# Antibody variants against a metal-binding protein from Gammaproteobacteria

Target sequence: MKLLTQKITTAQLKIESPKITLQCNCCKRVEHGTIPVNAFIDAASYMGWRHVTTSHIEIEAACPSCVRELQQFYQSKQASA

Starting antibody Fv, with the heavy chain (HC) and light chain (LC) each numbered sequentially: VH: QVQLQESGPGLVKPSETLSLTCTVSGWWVSIALWHWVRQAPGKGLEWLGVIRRDANTNYNTPFTSRLTISVDTSKNQFSLKLSSVTAADTAVYYCAREVHNAFDHWGQGTLVTVSS VL: EIVLTQSPDFQSVTPKEKVTITCRASQSVENYLHWYQQKPDQSPKLLIKHASTLQSGIPSRFSGSGSGTDFTLTINSLEAEDAATYYCQQSYSNLSTFGQGTKLEIK

Structure prediction before any mutation:
Amino acid sequence: MKLLTQKITTAQLKIESPKITLQCNCCKRVEHGTIPVNAFIDAASYMGWRHVTTSHIEIEAACPSCVRELQQFYQSKQASA
Amino acid sequence: QVQLQESGPGLVKPSETLSLTCTVSGWWVSIALWHWVRQAPGKGLEWLGVIRRDANTNYNTPFTSRLTISVDTSKNQFSLKLSSVTAADTAVYYCAREVHNAFDHWGQGTLVTVSS
Amino acid sequence: EIVLTQSPDFQSVTPKEKVTITCRASQSVENYLHWYQQKPDQSPKLLIKHASTLQSGIPSRFSGSGSGTDFTLTINSLEAEDAATYYCQQSYSNLSTFGQGTKLEIK
């Protein structure tokens, strides 16, 4: 089982110009910001926000805490196998 | 595969506390939001509340004084307590996982009957 | 509280026909509207999330549309196994709510 993390894109953002909202699809943590969109994406990626793909589920946006939990979860399943 | 299983007494006396546990396998409770939903016989679905891994909760308004949802991450479980029950609380109780704002996995449901 | 009103409450339908179920929200829920199927004596099953995104494993005859306050679930060619009660649910508010349900029967 493999876990893939990718940088988030505009696809994961709610944009009501100039307002930008990013919500974690696992725990509903929210980040707010404003345009420009690329600056917001760069900041969120620096914080550790990721798009996560696994064999079981694709998570559009995961906050840094959920990314760490997902990484640990899949490491735990790999060790059990 | 993610699986959710409700457990607890099927019969509760009026005025007592209804207590249920949802046991989660195939996923960690820390990686999602966890809900209780109930359905009275012949009726629709009624959302009760949600708990996050930090134990922060939101409850449906009619239940705020009677409902407690808790999480035990070490047992990978979350629980429901509903105090001062009446016959109106007779229902099938479901636990559910939320990912992407929707309830993508549900327990089988457990019938709880409130009767003398 | 956001109230979801479904129409119709009940519908008897011939196999292979197109079925449409509506859900109207008392205020905008944007696209935070989801559809569930519940067969007798079974748990609800997620069909559609965010108004129009088909859940993995759900047949392509199911589709959803709408945004804001008016939403539609469509079954393009009804099969006998689709006899069930269908619920819409909003997750826009911290206080989630369900519609009253729409029961489909096969003629």
């Amino acid at each position: 089982m493999k876990l893939l993390t990718q940088k988030i894109t505009t696809a994961q953002l709610k944009i009501e110009s100039p307002k930008i909202t990013l919500q974690c699809n696992c725990c509903k943590r929210v980040e707010h910001g404003t345009i420009p969109v690329n600056a917001f994406i760069d900041a969120a990626s620096y914080m550790g926000w990721r798009h996560v793909t696994t064999s079981h589920i694709e998570i559009e946006a995961a906050c840094p805490s959920c990314v760490r939990e997902l990484q640990q979860f899949y490491q735990s399943k790999q060790a059990s196998a | 595969q993610v699986q959710l299983q409700e457990s607890g007494p099927g019969l509760v006396k009026p005025s007592e506390t209804l207590s249920l546990t949802c046991t989660v396998s195939g996923w960690w409770v820390s990686i999602a939001l966890w809900h209780w939903v109930r359905q009275a016989p012949g009726k629709g679905l009624e959302w009760l509340g949600v708990i996050r891994r930090d134990a922060n909760t939101n409850y449906n308004t009619p239940f705020t004084s009677r409902l407690t949802i808790s999480v035990d991450t070490s047992k990978n479980q979350f629980s429901l307590k509903l105090s001062s029950v009446t016959a109106a609380d007779t229902a099938v109780y479901y636990c559910a996982r939320e990912v992407h704002n929707a309830f993508d996995h549900w327990g089988q449901g457990t019938l709880v009957t409130v009767s003398s | 509280e956001i109230v979801l009103t479904q129409s119709p409450d009940f519908q008897s339908v011939t196999p292979k026909e197109k079925v449409t179920i509506t859900c109207r929200a008392s205020q905008s829920v944007e696209n935070y509207l989801h559809w569930y199927q519940q067969k007798p004596d079974q748990s609800p099953k997620l069909l559609i999330k965010h108004a129009s995104t088909l859940q993995s494993g759900i047949p392509s005859r199911f589709s959803g549309s709408g945004s804001g306050t008016d939403f539609t679930l469509t079954i393009n060619s009804l099969e006998a196994e689709d006899a069930a009660t269908y619920y819409c649910q909003q997750s826009y508010s911290n206080l989630s709510t369900f519609g009253q349900g729409t029961k489909l029967e096969i003629k």

All structures and binding outcomes described here come from computation, not measurement.

## The heavy-chain loops around target Cys26 and Ile57

Q: The starting design is the first template. In its CDR-H3, HC Glu98 forms a salt bridge with target Lys28, and HC Val99 grazes target Asn25 and Ile57. What happens with HC Glu98 to Trp plus Val99 to Met?

A: The mutant is predicted to weaken binding, so the template stays. No reliable pose emerges. Losing the salt bridge may matter, but the two replacements cannot be judged separately.

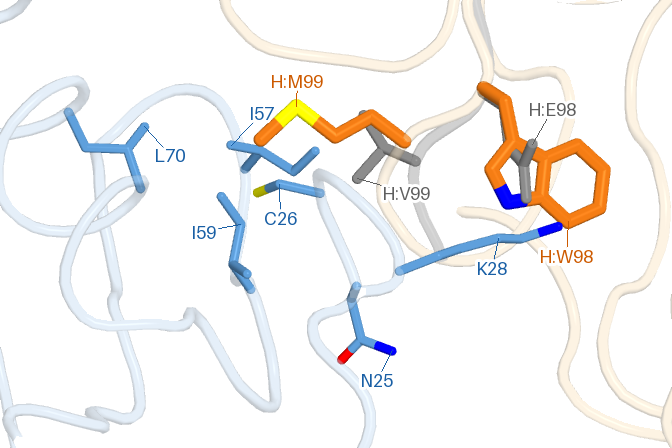
HC Glu98 to Trp and Val99 to Met, laid onto the template's pose near target Asn25, Lys28 and Ile57, with old side chains gray, new ones orange and target residues blue. The close-ups each come from a single predicted structure, whose polar contacts are dashed; the description keeps to bonds found in a majority of the models.

Q: HC Ala32 in CDR-H1 lightly touches target Cys26, as HC Arg52 in CDR-H2 does target Cys27. What follows from HC Ala32 to Lys with Arg52 to Asp?

A: This pair is computed to be strongly unfavorable and is dropped. Its placement is uncertain, but a long lysine could crowd the target's cysteine loop, and the charge reversal could disturb nearby interactions.

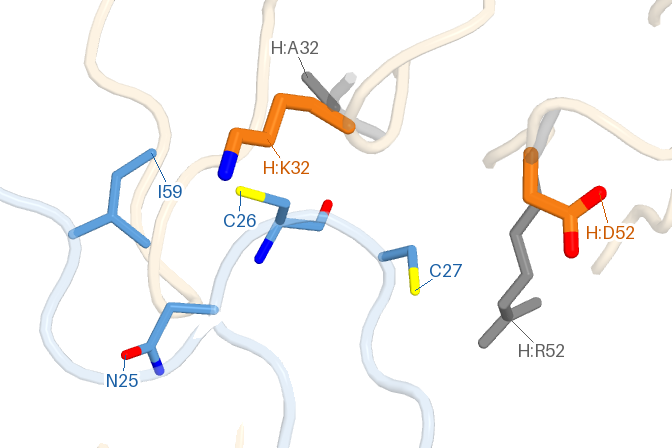
HC Ala32 to Lys and Arg52 to Asp, overlaid on the template's pose beside target Cys26 and Cys27.

Q: HC Arg97 in CDR-H3 has only marginal contact with target Ile57. How does HC Arg97 to Ile fare?

A: It is predicted to weaken binding greatly, so Arg97 stays. The mutant has no dependable pose, and the faint original contact does not explain the loss. Arginine may instead support the loop's shape.

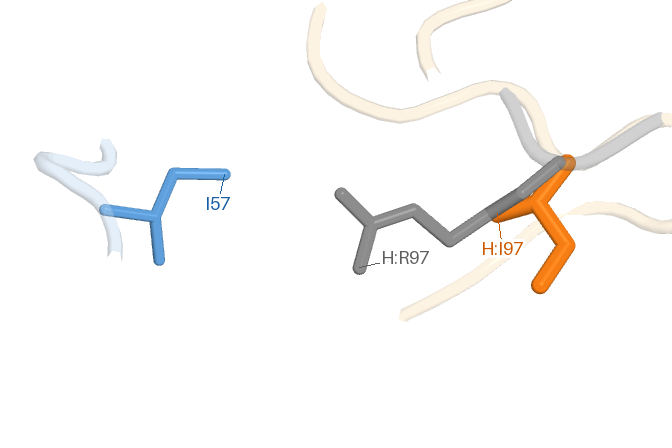
HC Arg97 to Ile, overlaid on the template's pose near target Ile57.

## CDR-H1, CDR-H2 and the target's helical face

Q: HC Trp28 in CDR-H1 rests against target Gln72, Phe73 and Ser76. What does HC Trp28 to Thr do?

A: The replacement is computed to be favorable, and this mutant becomes the template. Thr28 keeps only the contact with target Phe73. Elsewhere, HC Trp27 reaches target Ile59, HC Ala32 gains a backbone hydrogen bond with target Cys26, and HC Arg53 forms a salt bridge with target Glu69. HC Ser30 loses its hydrogen bond to that glutamate, while LC Glu30 no longer lies near the like charge of target Glu16. The smaller side chain probably lets the loops settle more snugly.

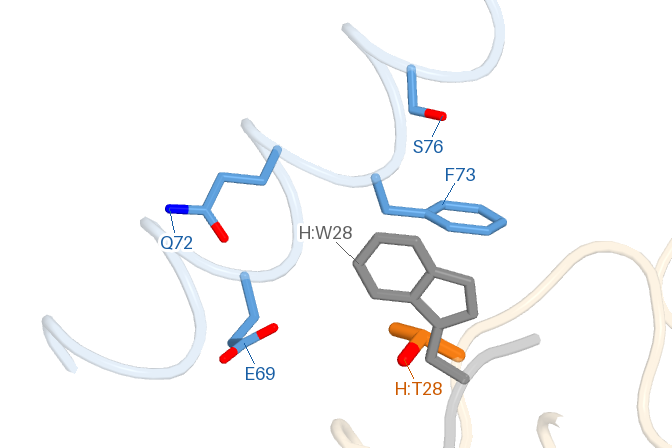
HC Trp28 to Thr beside target Glu69, Gln72, Phe73 and Ser76.

Q: In CDR-H1, HC Trp27 lies against target Ile57, Ile59 and Leu70, and HC Ile31 against target Cys26, Cys66, Glu69 and Leu70. What if they swap, through HC Trp27 to Ile and Ile31 to Trp?

A: Predicted binding weakens sharply, and the template stands. With no trustworthy pose, a plausible reading is that shape matters as well as hydrophobicity: isoleucine may underfill one site while tryptophan overfills the other.

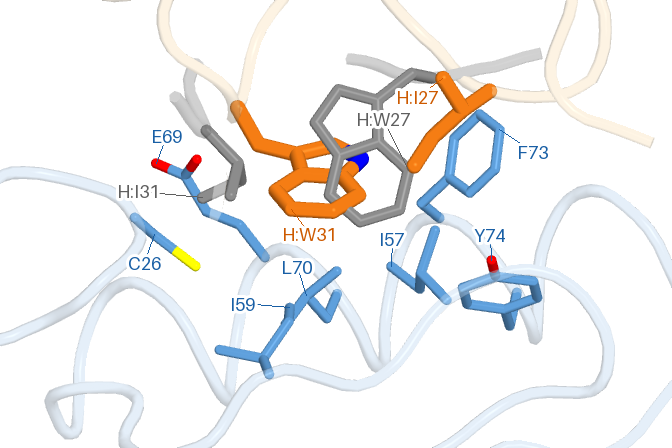
HC Trp27 to Ile and Ile31 to Trp among target Cys26, Ile57, Ile59, Glu69 and Leu70.

Q: HC Thr28 touches target Phe73. What is the effect of HC Thr28 to Asp?

A: Aspartate is computed to be highly unfavorable, so threonine remains. No clear binding mode is found. Small size alone seems insufficient, since a carboxylate is a poor partner for an aromatic face and may repel target Glu69.

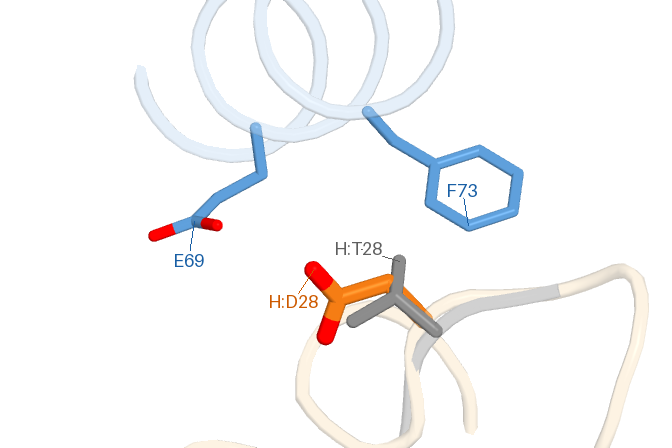
HC Thr28 to Asp, overlaid on the template's pose near target Glu69 and Phe73.

Q: HC Arg53 in CDR-H2 contacts target Cys27 and Ser65 and pairs with target Glu69. How does HC Arg53 to Asn compare?

A: This mutant is predicted to weaken binding substantially and is set aside. It cannot be placed reliably, but short, neutral asparagine cannot form the salt bridge and probably gives up packing too.

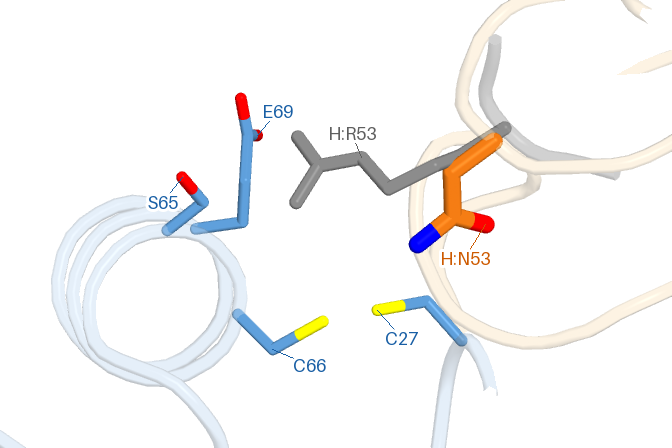
HC Arg53 to Asn with target Cys27, Ser65, Cys66 and Glu69.

## The target's strands and cysteine loop

Q: In CDR-H3, HC Arg97 skims target Ile57, and HC Asn101 skims target Gln23 and Lys28. What comes of HC Arg97 to Trp with Asn101 to Trp?

A: The combination is computed to be very unfavorable and is not kept. Its contacts are uncertain. The bulky rings may distort the loop, and removing Arg97 is already costly in the isoleucine mutant.

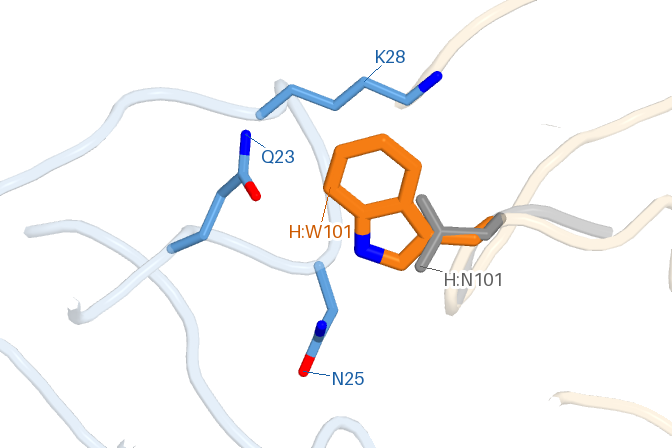
HC Asn101 to Trp near target Gln23, Asn25 and Lys28.

Q: HC Trp27 covers target Ile57, Ile59 and Leu70, while HC Asp104 in CDR-H3 just reaches that same Ile57. What about HC Trp27 to Arg with Asp104 to Arg?

A: A large weakening of binding is predicted, leaving the template unchanged. There is no convincing pose. Placing a charge on the hydrophobic patch is a likely cost, though the charge reversal at HC position 104 may contribute.

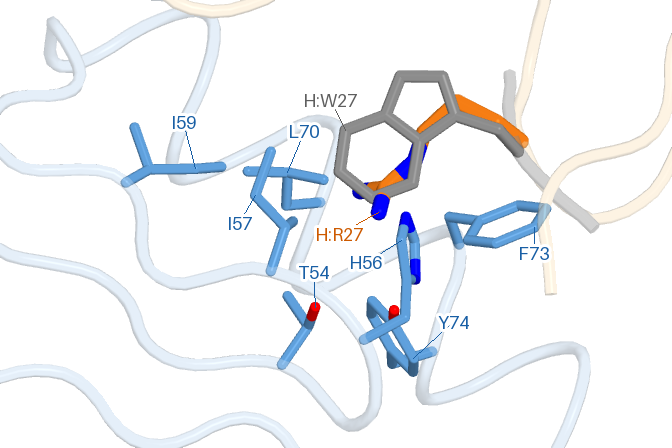
HC Trp27 to Arg, overlaid on the template's pose near target Ile57, Ile59 and Leu70.

Q: HC Leu33 in CDR-H1 leans on target Cys27 and Lys28, and HC Arg53 engages target Cys27, Ser65 and Glu69. What results from HC Leu33 to Asp with Arg53 to Tyr?

A: The mutant is computed to be unfavorable and is not carried forward. The antibody sits differently, with HC Asp33 forming a salt bridge to target Lys77 and HC Tyr53 meeting target His56, Phe73, Tyr74 and Lys77. This arrangement apparently does not make up for the contacts it abandons.

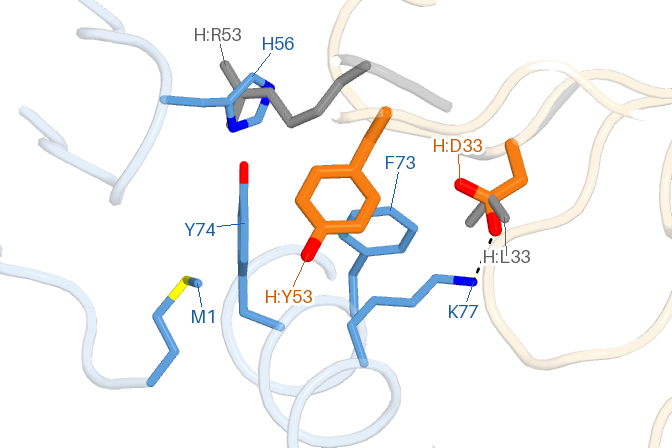
HC Leu33 to Asp and Arg53 to Tyr near target His56, Phe73, Tyr74 and Lys77, with the template laid onto the new pose.

Q: HC Leu33 contacts target Cys27 and Lys28, and LC Glu30 in CDR-L1 makes a salt bridge with target Lys14. How does HC Leu33 to Ser fare alongside LC Glu30 to Trp?

A: Together they are predicted to weaken binding severely, so neither is adopted. No pose is well supported. Serine offers less nonpolar surface and tryptophan has no charge to pair with lysine, so either or both could be responsible.

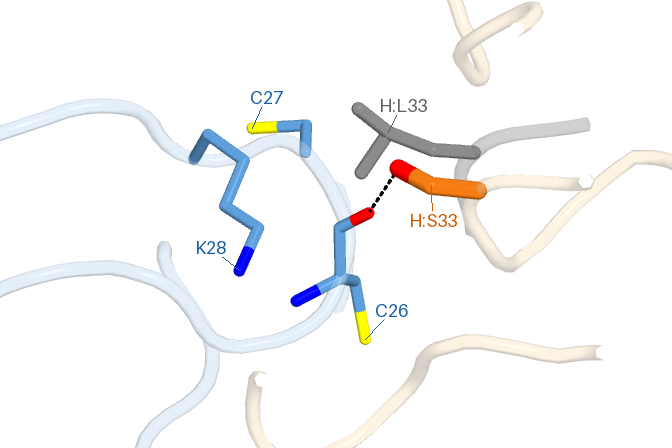
HC Leu33 to Ser beside target Cys26, Cys27 and Lys28.

## Around target Cys66 and Glu69

Q: HC Ser30 in CDR-H1 only brushes target Glu69, while HC Arg53 pairs with it and touches target Cys27 and Ser65. What do HC Ser30 to Arg and Arg53 to Lys do together?

A: They are predicted to strengthen binding, and both enter the template. Arg30 now lies along target Glu69 and supplies the salt bridge. Lys53 contacts target Cys27 and Cys66 and hydrogen-bonds to target Ser65. This division of labor may explain the gain, although neither replacement is tested alone.

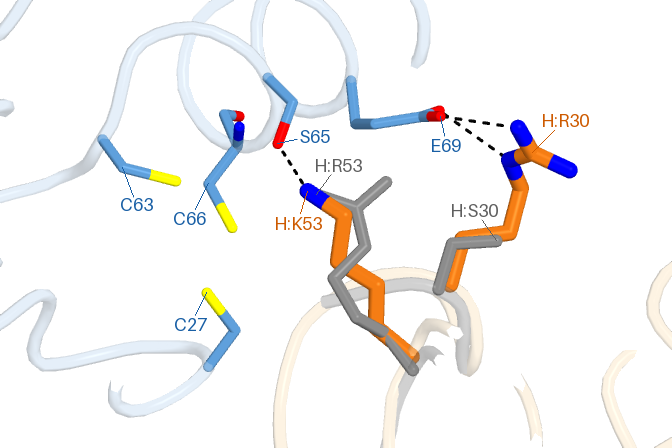
HC Ser30 to Arg and Arg53 to Lys with target Cys27, Ser65, Cys66 and Glu69.

Q: In CDR-H1, HC Gly26 grazes target Phe73, and HC Ile31 sits against target Cys26, Glu69 and Leu70. What follows from HC Gly26 to Ala with Ile31 to Val?

A: The pair is computed to be favorable and joins the template. Ala26 still makes little contact, while Val31 keeps isoleucine's partners and adds target Cys66. HC Asn101 loses a hydrogen bond to target Gln23. Valine may fit more closely and alanine may stiffen the loop, but their contributions are not separated.

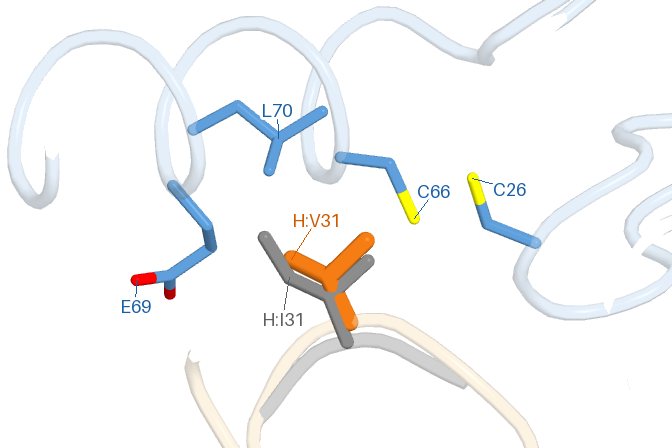
HC Ile31 to Val among target Cys26, Cys66, Glu69 and Leu70.

Q: HC Arg30 pairs with target Glu69, and HC Val31 nestles among target Cys26, Cys66, Glu69 and Leu70. What happens with HC Arg30 to Gly plus Val31 to Ile?

A: Binding is predicted to weaken greatly, and the template holds. Gly30 has no salt bridge and scarcely meets target Glu69, while Ile31 misses target Cys66. Contacts also disappear between HC Val2 and target His56, HC Trp27 and target Ile59, and HC Lys53 and target Cys27. Because earlier templates tolerate Ile31, glycine is the likelier main cause, though this is not isolated.

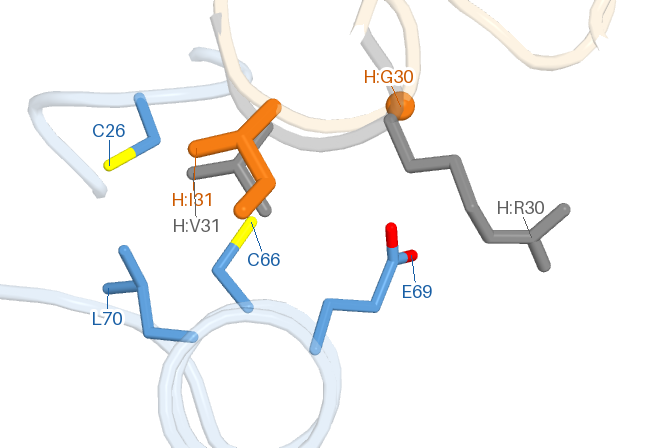
HC Arg30 to Gly and Val31 to Ile near target Cys26, Cys66, Glu69 and Leu70.

## Around target His56 and Ile57

Q: HC Trp27 now spans target Thr54, His56, Ile57, Ile59 and Leu70, whereas LC Leu95 in CDR-L3 has no consistent target contact. How does HC Trp27 to Phe with LC Leu95 to Pro compare?

A: This mutant is computed to be unfavorable and is passed over. Phe27 retains only target Leu70, HC Val2 loses target His56, and LC Pro95 also lacks a steady partner. The smaller ring probably covers too little of the patch, although proline could affect its own loop.

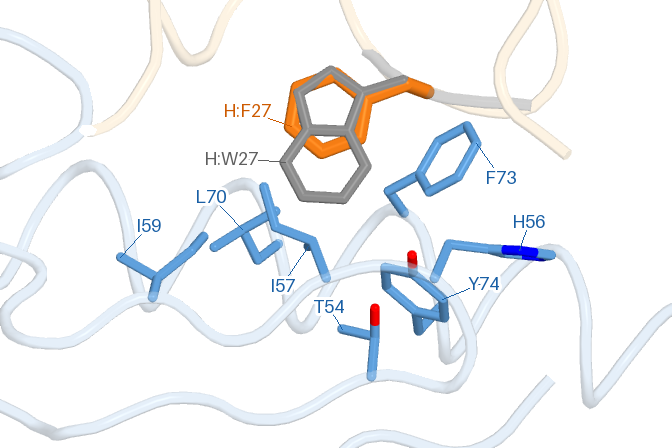
HC Trp27 to Phe with target Thr54, His56, Ile57, Ile59 and Leu70.

Q: HC Asp104 makes glancing contact with target Ile57. What does HC Asp104 to Glu do?

A: The replacement is predicted to weaken binding, so aspartate stays. Glu104 touches target Ile57 just as lightly. HC Val99 shifts from target Ile57 to Ile59, HC Asn101 regains its hydrogen bond to target Gln23, and HC Val2 loses target His56. With the charge unchanged, the extra length probably acts indirectly by shifting CDR-H3.

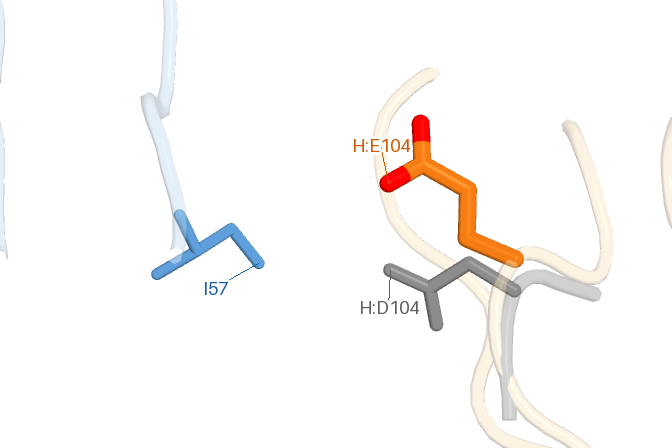
HC Asp104 to Glu near target Ile57.

## What this target wants from a binder

The best design overall carries HC Gly26 to Ala, Trp28 to Thr, Ser30 to Arg, Ile31 to Val and Arg53 to Lys. It is computed to be far more favorable than the start, and its interface is modelled with confidence.

Final sequence: VH: QVQLQESGPGLVKPSETLSLTCTVSAWTVRVALWHWVRQAPGKGLEWLGVIRKDANTNYNTPFTSRLTISVDTSKNQFSLKLSSVTAADTAVYYCAREVHNAFDHWGQGTLVTVSS VL: EIVLTQSPDFQSVTPKEKVTITCRASQSVENYLHWYQQKPDQSPKLLIKHASTLQSGIPSRFSGSGSGTDFTLTINSLEAEDAATYYCQQSYSNLSTFGQGTKLEIK

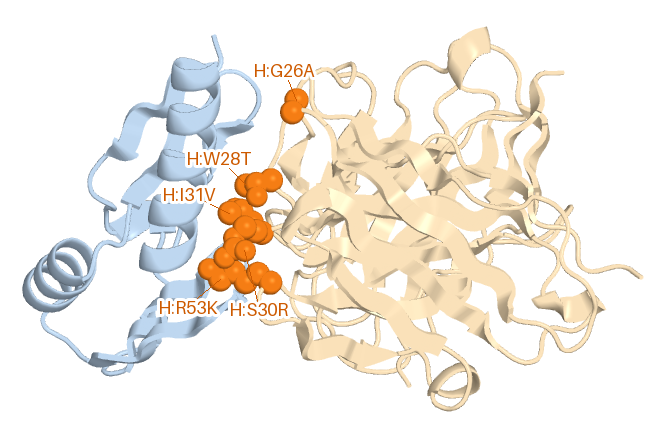
The whole final complex, with the target pale blue, the binder pale orange and side chains that differ from the start as orange spheres.

The predictions favor an interface led by CDR-H1. HC position 27 suits a broad tryptophan ring over target Ile57, Ile59 and Leu70, and HC position 28 a small, neutral threonine against target Phe73. Compact valine at HC position 31, tested together with HC Ala26, fits between target Cys26 and the helical face. HC Arg30 and Lys53 are favored as a pair, offering a positive charge to target Glu69 and a hydrogen bond to target Ser65.

Around this core, HC Leu33 covers target Cys27 and Lys28, HC Val99 meets target Ile57, and framework HC Val2 meets target His56. Backbone hydrogen bonds join HC Leu33 to target Cys26 and HC His100 to target Asn25, and that histidine also engages target Ile59 and Glu60. Acidic HC Glu98 and LC Glu30 pair with target Lys28 and Lys14, respectively.

Single replacements argue against bulky tryptophan or acidic aspartate at HC position 28, and against short, neutral asparagine at HC position 53. They also favor keeping HC Arg97 and Asp104, despite their slight contact with the target. Less directly, the paired replacements argue against shrinking or charging HC Trp27, enlarging HC Val31, making HC Leu33 polar, or removing the salt bridges.